# Mutating a minibinder against an RNA polymerase sigma factor

The target is an RNA polymerase sigma factor from Chloroflexota.

Target sequence: MDEAKAITQLKAGDIGGLQMLVEMYQIDAIQAACLITGDRVIAEDIVQTAFLRAFDKIKGFDETRPFRPWFLRIVINDSIKASSQQSRNVALSDDGDENYAFVLRKLAENIREPESSIEQEELVSEMRQAIIQLSPTQKAAIVMHYFLNLSTVDSASQLNCSPGTIRWHLSVARKRLRNLLAPFK

Starting binder: MSYSPEDYVDEIIAELLLKILEDILEEDGDGEEGKEEKRVIKRLIKLIIKFLRRIRRRRRRRR

A model of the two together, with the target as the first chain:
Amino acid sequence: MDEAKAITQLKAGDIGGLQMLVEMYQIDAIQAACLITGDRVIAEDIVQTAFLRAFDKIKGFDETRPFRPWFLRIVINDSIKASSQQSRNVALSDDGDENYAFVLRKLAENIREPESSIEQEELVSEMRQAIIQLSPTQKAAIVMHYFLNLSTVDSASQLNCSPGTIRWHLSVARKRLRNLLAPFK
Amino acid sequence: MSYSPEDYVDEIIAELLLKILEDILEEDGDGEEGKEEKRVIKRLIKLIIKFLRRIRRRRRRRR
């Protein structure tokens, strides 16, 4: 069964077409939402809702355009909203960007001397925290480019910005990680 | 040890980090500082790969 047939079913009001789209997209969608929100339960709820919203909106979907970026736009936008609400609550506590830059530098120093599996798991856990603590927009840009393999044009459309803005976010994120990891050999 | 929801998050973050680090590794310069940076990045990639092997074994092997 192919995607075009599933879309035709949905446009005719047959919710049975969702099964194919869920099989095709649920894993990537949940992983993307999870990377942006940092929480699997929230991510699963976002994606379940996104499939239902896709069903509600499918009659307006232009079939001459690719479905994947259209569907992922729903997922990414809801994930950014959820992540922003989390950031607003955390912002009452501290300026996280400078603190996480410090943590990444300490991790880079420990890479020179990795001794045990416990130290390796702590390293990955600290790197996880550093990624999750990026701004919601920056997390989304990284996820769209590296994880979802969306083009810069499609990614810019998701965030309602220019492709140059997406390239800027990616460049800053790469430079930040590079500066924190490489100099501490 | 069983495969937890936190292991799921950690696994996909590790996969994302690999993609970012591999991209950075390919764009580094070839000067003395660039060579040191590449060594650090390569070590981190190895550590992340070892972590992924361990976590993926937990996902496959609940006995």
């Amino acid at each position: 069964m192919d995607e075009a047939k599933a879309i035709t079913q949905l446009k005719a009001g047959d919710i049975g077409g969702l099964q194919m789209l869920v099989e095709m997209y649920q894993i990537d969608a949940i992983q993307a939402a999870c990377l942006i929100t940092g929480d699997r339960v929230i991510a699963e709820d976002i994606v379940q809702t996104a499939f239902l919203r896709a069903f509600d909106k499918i009659k307006g979907f232009d079939e001459t355009r690719p479905f994947r970026p259209w569907f992922l736009r729903i997922v990414i936008n809801d994930s950014i909203k959820a992540s922003s609400q989390q950031s607003r609550n955390v912002a009452l506590s501290d300026d996280g960007d400078e603190n996480y830059a410090f943590v990444l530098r300490k991790l880079a120093e420990n890479i020179r001397e990795p001794e045990s599996s416990i130290e390796q798991e702590e390293l990955v856990s600290e790197m996880r925290q550093a990624i999750i603590q990026l701004s919601p927009t920056q997390k989304a840009a990284i996820v769209m480019h590296y994880f979802l393999n969306l083009s810069t044009v499609d990614s810019a459309s998701q965030l309602n910005c220019s492709p140059g803005t997406i390239r800027w976010h990616l460049s800053v994120a790469r430079k930040r990680l590079r500066n924190l990891l490489a100099p501490f050999k | 040890m069983s495969y937890s929801p936190e292991d799921y998050v950690d696994e996909i973050i590790a996969e994302l980090l690999l993609k970012i680090l591999e991209d950075i590794l390919e764009e580094d310069g070839d000067g003395e500082e660039g060579k040191e940076e590449k060594r650090v990045i390569k070590r981190l990639i190895k550590l992340i790969i070892k972590f992924l092997r361990r976590i993926r074994r937990r996902r496959r092997r609940r006995r």

All structures and binding outcomes here are computed predictions, not measurements.

## Mutant 1: Y8->F, D10->E, E36->R, K50->R

Problem: The parent, meaning the best design so far, is initially the starting binder. Its Y8 rests against target I30, C34 and R40, D10 pairs with target R128, E36 touches target K185, and K50 grazes target Q120. How would it fare with these four mutations?

Solution: Likely on par with the parent, which stays. F8 keeps the ring's contacts and adds target Q31, suggesting the hydroxyl is dispensable. E10 loses the salt bridge, and R36 and R50 hardly reach the target.

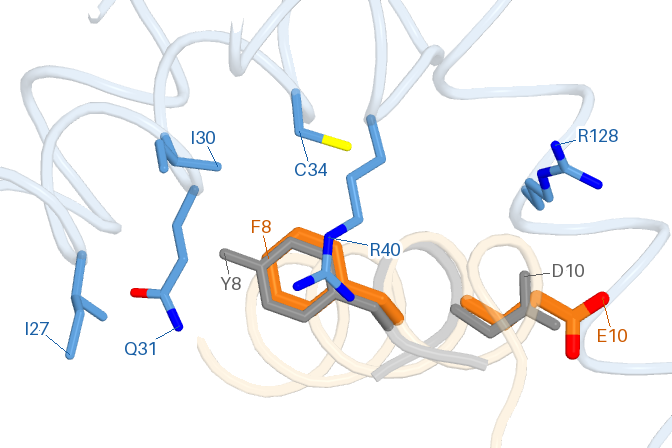
Y8->F and D10->E near target C34, R40 and R128, with old side chains gray, new ones orange and target residues blue. In every panel, a dashed line is a polar contact in that particular model; only those that persist from model to model count as bonds in the text.

## Mutant 2: D10->E, E36->K

Problem: One mutation lengthens the acid paired with target R128, and the other reverses the charge beside target K185. What is the effect on affinity?

Solution: No discernible effect is predicted, so the parent stays. E10 trades its salt bridge for contact with target L107, while K36 still touches target K185. Neither original interaction seems essential.

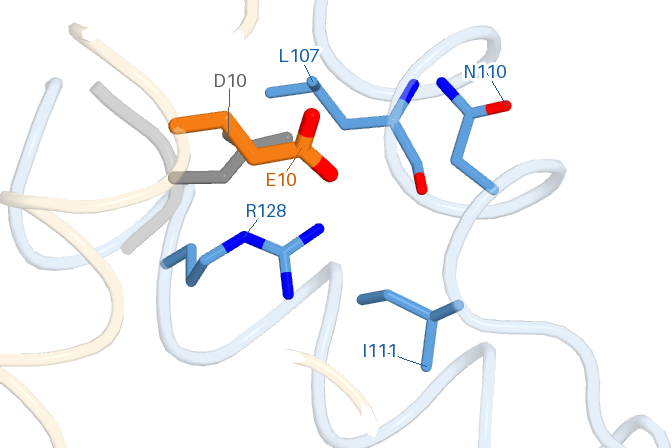
D10->E with target L107 and R128.

## Mutant 3: E15->M, I20->E, E36->V, E37->W

Problem: On the binder's first helix, E15 grazes target F147, and I20 nestles against target I142, Y146 and L177. On its second, E36 and E37 touch target K185, and E37 pairs with target R178. Do these mutations hurt binding?

Solution: Yes, predicted binding suffers badly, and the mutant cannot be reliably placed on the target. A charge facing hydrophobic residues at position 20 is a plausible cause, though no mutation is isolated.

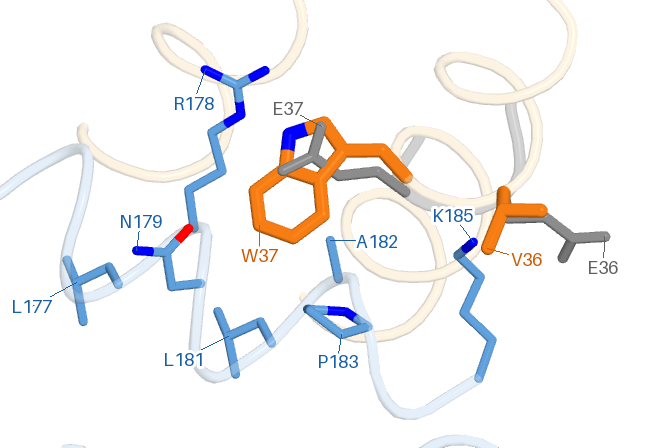
E37->W and E36->V laid onto the parent's pose, near target R178, L181 and K185.

## Mutant 4: I13->D

Problem: Binder I13, on the first helix, contacts target L35, R128 and I132. Should you expect aspartate to boost binding?

Solution: No, expect a decline. D13 forms a salt bridge with target R128 but loses both hydrophobic neighbors, and the ion pair apparently fails to compensate.

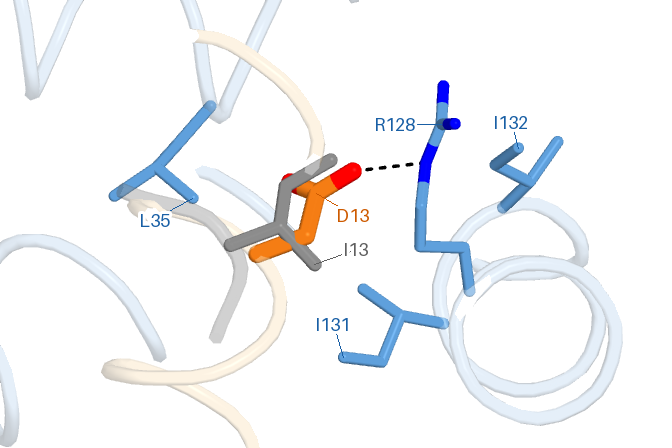
I13->D with target L35, R128 and I132.

## Mutant 5: D28->N, E36->V, E37->L, R43->N

Problem: Binder loop residue D28 and helical E37 both pair with target R178. E36 touches target K185, and R43 skims target I111 and R112. If we neutralize all four, should the binder improve?

Solution: No, a decline is expected. N28 hydrogen-bonds to target R178 and L37 meets target L181, but both salt bridges disappear. That loss may explain the result, though the other mutations could contribute.

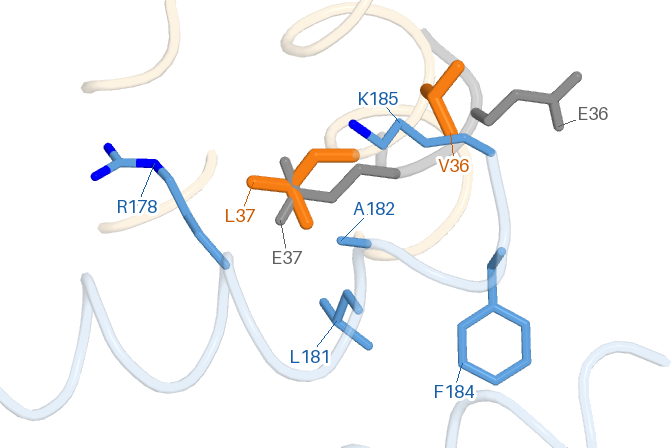
E37->L and E36->V near target R178, L181 and K185.

## Mutant 6: E27->Y, E33->D

Problem: Binder E27 only brushes target R174, and E33 has no lasting target contact. Were the binder to carry these mutations, how would it compare?

Solution: Likely worse than the parent. Neither new residue engages the target steadily, so the contacts offer no clear explanation.

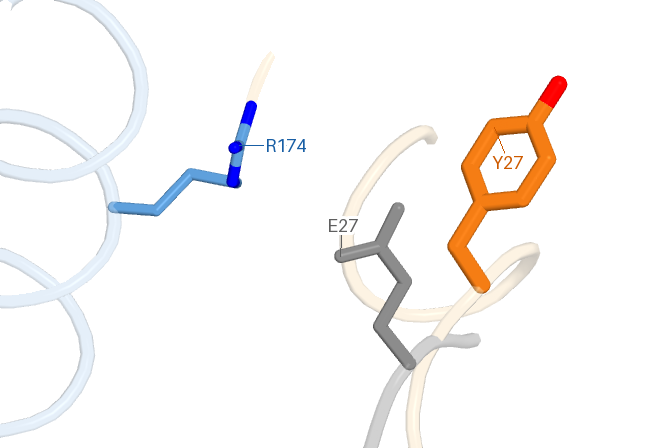
E27->Y with target R174.

## Mutant 7: E15->M, L16->W, K19->L, I48->V

Problem: Binder L16 fits against target L35, I131 and I142. E15 grazes target F147, K19 lies on target Y146, and I48 makes no steady contact. What do these mutations do to affinity?

Solution: Predicted affinity decreases sharply, and no dependable binding arrangement emerges. Tryptophan may be too bulky for the space leucine fills, but its effect cannot be separated from the others.

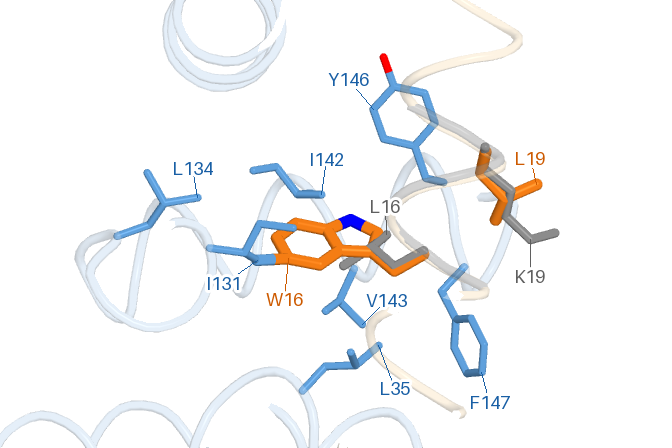
L16->W and K19->L with target L35, I131, I142 and Y146.

## Mutant 8: I12->L

Problem: Binder I12, on the first helix, touches target Q31, C34 and L35. Before leucine goes on the order sheet, does it hurt binding?

Solution: No, it is predicted to help, and this mutant becomes the parent. L12 keeps those contacts and reaches target F147. Branching farther from the backbone probably fits better, and leucine also favors helices.

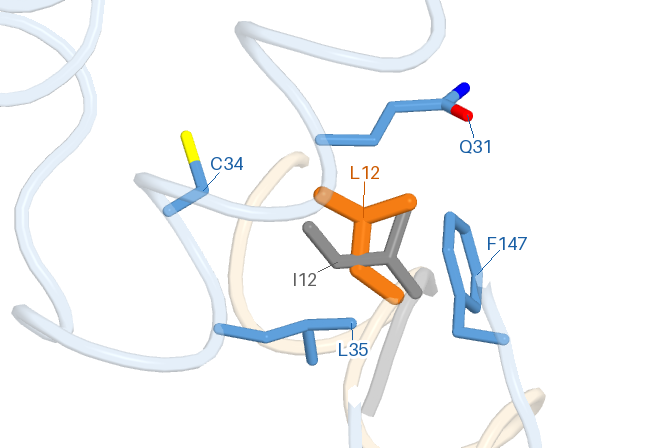
I12->L among target Q31, C34, L35 and F147.

## Mutant 9: I13->Q, A14->L

Problem: Binder I13 now contacts target R128 and I132, while neighboring A14 has no steady partner. Should you expect these mutations to boost binding?

Solution: Yes, a boost is predicted, and both carry forward. The binder shifts, Q13 hydrogen-bonds to target R128 while retaining I132, and L14 leans on the same arginine. Unlike the earlier aspartate, glutamine seems long enough to combine polar bonding with hydrophobic contact, though either mutation could drive the gain.

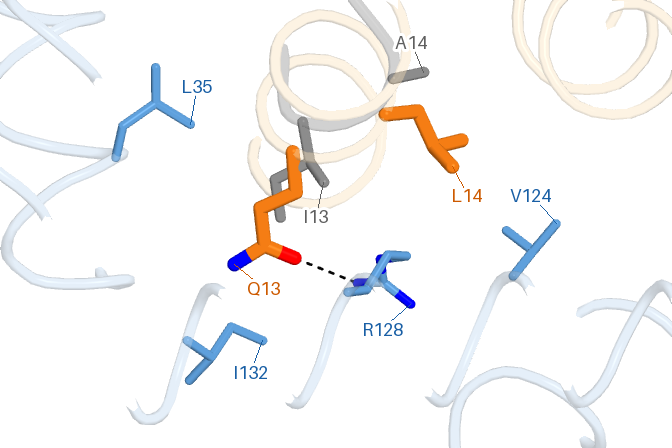
I13->Q and A14->L near target R128 and I132.

## Mutant 10: L12->Y

Problem: Binder L12 spans target Q31, C34, L35 and F147. If we introduce tyrosine, should the binder improve?

Solution: No, expect a decline. Y12 gains a hydrogen bond to target R40 but loses target F147, and binder Y8 leaves target C34. The larger ring probably disturbs a close fit.

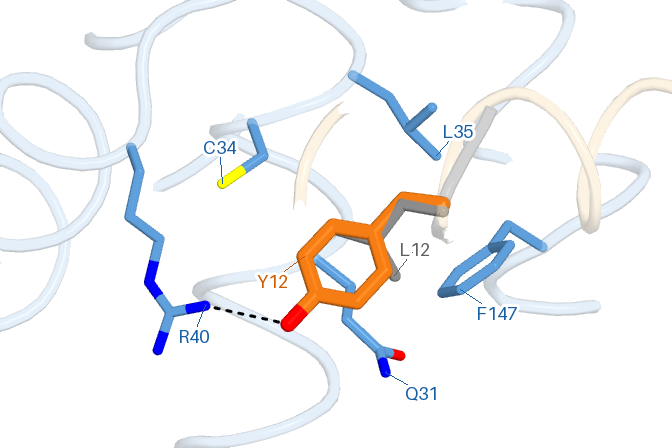
L12->Y with target C34, R40 and F147.

## Mutant 11: L14->Y, K19->V, E36->M, L44->I

Problem: Binder L14 touches target R128, K19 touches target Y146, and E36 grazes target K185. On the second helix, L44 meets target Q120, L123 and M127. How would this mutant fare?

Solution: Likely on par with the parent, which stays. Y14, V19 and M36 keep the same partners, while I44 exchanges target M127 for V124. These sites appear to accept several side-chain shapes.

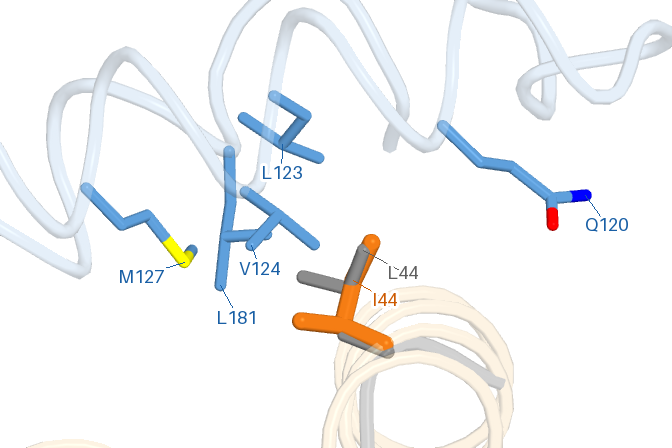
L44->I among target Q120, L123, V124 and M127.

## Mutant 12: K42->R, R58->K

Problem: On the binder's second helix, K42 has no steady target partner, while R58 pairs with target E109 near the like-charged target K106. How do these swaps affect affinity?

Solution: No discernible effect is predicted, and neither is kept. R42 remains unengaged and K58 retains the salt bridge, so preserving charge seems sufficient.

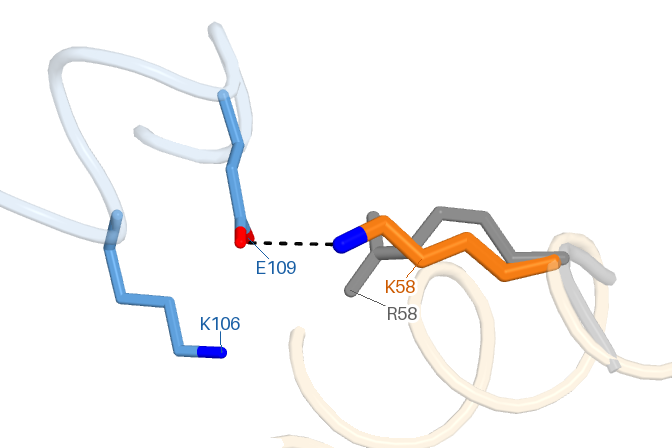
R58->K with target K106 and E109.

## Mutant 13: L17->I

Problem: Binder L17, on the first helix, sits against target M127, I131 and L177. Does isoleucine hurt binding?

Solution: No, it is predicted to be essentially neutral, and the parent stays. I17 keeps those partners and adds target R128, while binder I20 loses target I131 and I142. Gains and losses may cancel.

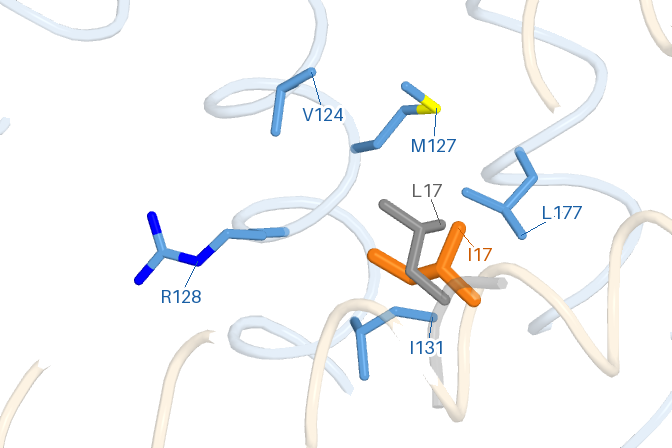
L17->I among target M127, R128, I131 and L177.

## Mutant 14: L21->W

Problem: One helical turn along, binder L21 touches target M127. Should you expect tryptophan to boost binding?

Solution: No, expect no change, so leucine stays. W21 also reaches target L177 and L181, but binder I20 again loses target I131 and I142. The added bulk seems to redistribute packing without improving it.

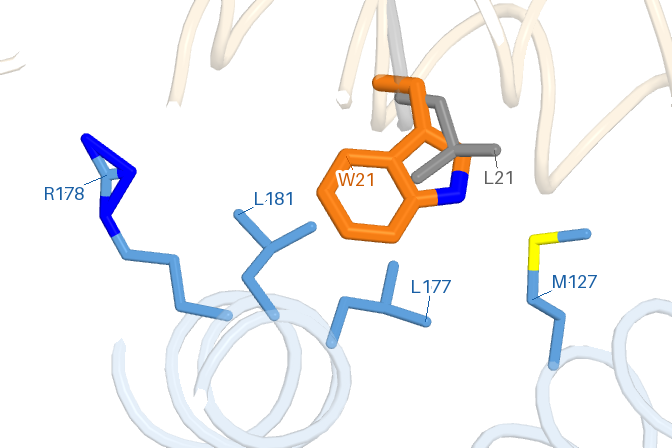
L21->W with target M127, L177 and L181.

## Mutant 15: L12->F, I20->A

Problem: Binder L12 contacts target Q31, C34, L35 and F147, while I20 contacts target I131, I142, Y146 and L177. If we enlarge one and shrink the other, should the binder improve?

Solution: No, expect a large decline. The binder shifts, A20 retains only target Y146, and F12 leaves target C34 for A32 and V143. Binder Y8 loses target C34 and R40. Crowding at one site and a gap at the other may both contribute.

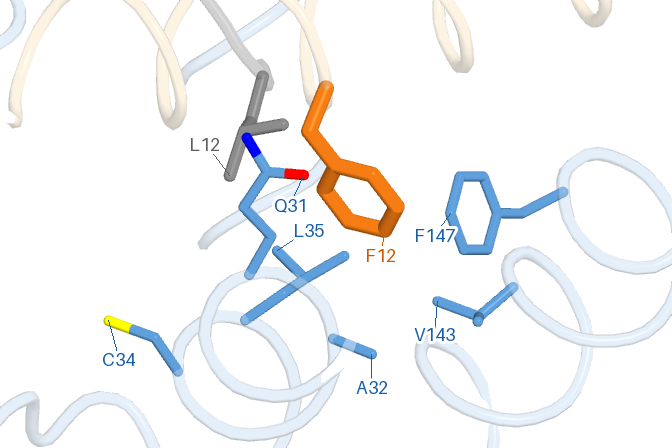
L12->F with target A32, C34, V143 and F147.

## Mutant 16: F51->I

Problem: Binder F51, on the second helix, lies against target F102 and E121. How would the binder fare with isoleucine there?

Solution: Likely level with the parent, which stays. I51 touches target I111 instead, suggesting that this position does not require a ring.

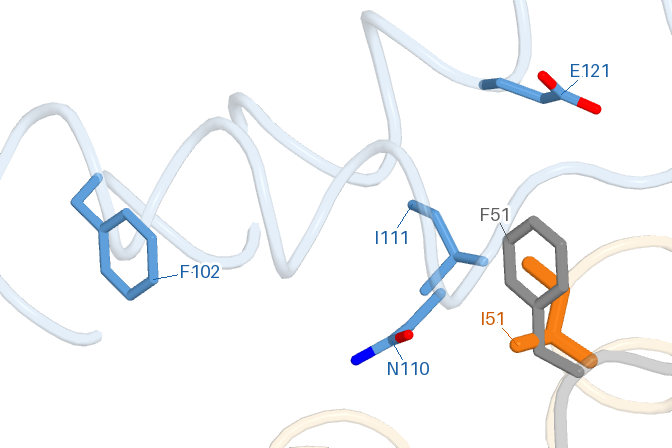
F51->I with target F102, I111 and E121.

## Mutant 17: L12->V, L16->I

Problem: Binder L12 meets target Q31, C34, L35 and F147, and L16 meets target L35 and I142. What happens to affinity when both are replaced by residues that branch next to the backbone?

Solution: Predicted affinity decreases greatly. V12 keeps only target F147, I16 moves to target Y146 and F147, and binder Y8 loses target C34 and R40. Both replacements are hydrophobic, so shape probably matters at one or both sites.

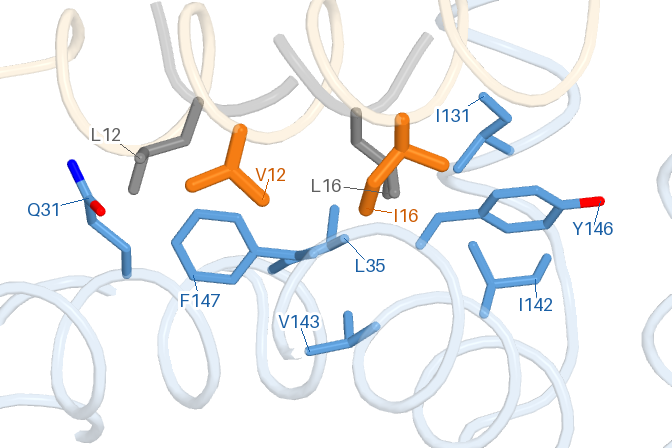
L16->I and L12->V with target L35, I142, Y146 and F147.

## Mutant 18: D10->M, L17->I, I24->M, V40->A

Problem: Binder D10 now touches target F102 and pairs with target R105 and R128. L17 contacts target M127, I131 and L177, I24 meets target R174 and R178, and V40 touches target F184. Do these mutations hurt binding?

Solution: No, they are predicted to help, and all four are kept. M10 lies along target R128, which I17 also gains. M24 adds target L177, and A40 meets target L181. Better nonpolar packing may outweigh the lost salt bridges. L17->I alone is predicted to be neutral, so the gain probably involves the other mutations.

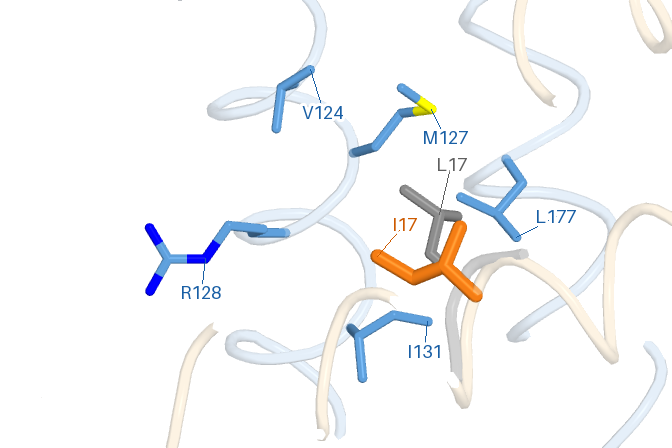
L17->I with target M127, R128, I131 and L177.

## The resulting design

Mutant 18 is the overall best, predicted to be far better than the start. It carries D10->M, I12->L, I13->Q, A14->L, L17->I, I24->M and V40->A.

Final sequence: MSYSPEDYVMELQLELILKILEDMLEEDGDGEEGKEEKRAIKRLIKLIIKFLRRIRRRRRRRR

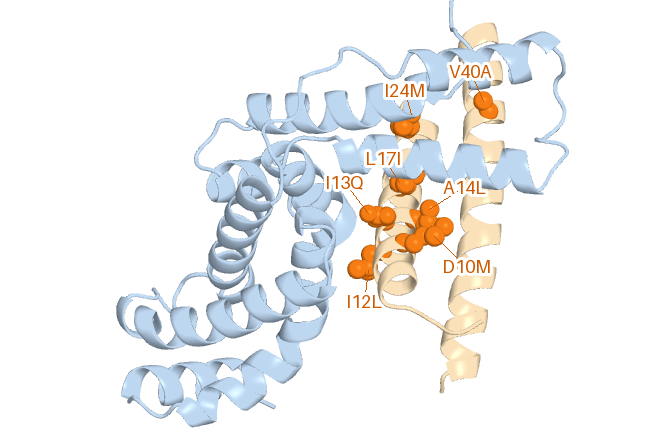
The final complex, with the target pale blue, the binder pale orange and side chains that differ from the start as orange spheres.

## What this target wants from a binder

The predictions favor a first helix with medium-sized hydrophobic residues at positions 12, 16, 17 and 20, facing target L35, I131, I142, Y146, F147 and L177. Leucine at 12 has the clearest support, and 17 accepts leucine or isoleucine. Binder L16 and I20 look worth preserving, although they are changed only alongside other residues.

Around target R128, the favored combination is binder M10, Q13 and L14, offering nonpolar contact and a hydrogen bond. Near target R174 and R178, it is binder M24 with acids at 23, 27, 28 and 37. The second helix covers target L123, V124 and M127 and appears more forgiving, accepting isoleucine at 44 or 51.

The predictions argue against tyrosine at 12 and aspartate at 13. Less certainly, they disfavor phenylalanine or valine at 12, tryptophan or isoleucine at 16, an acidic or tiny residue at 20, and removing the acids that face target R178.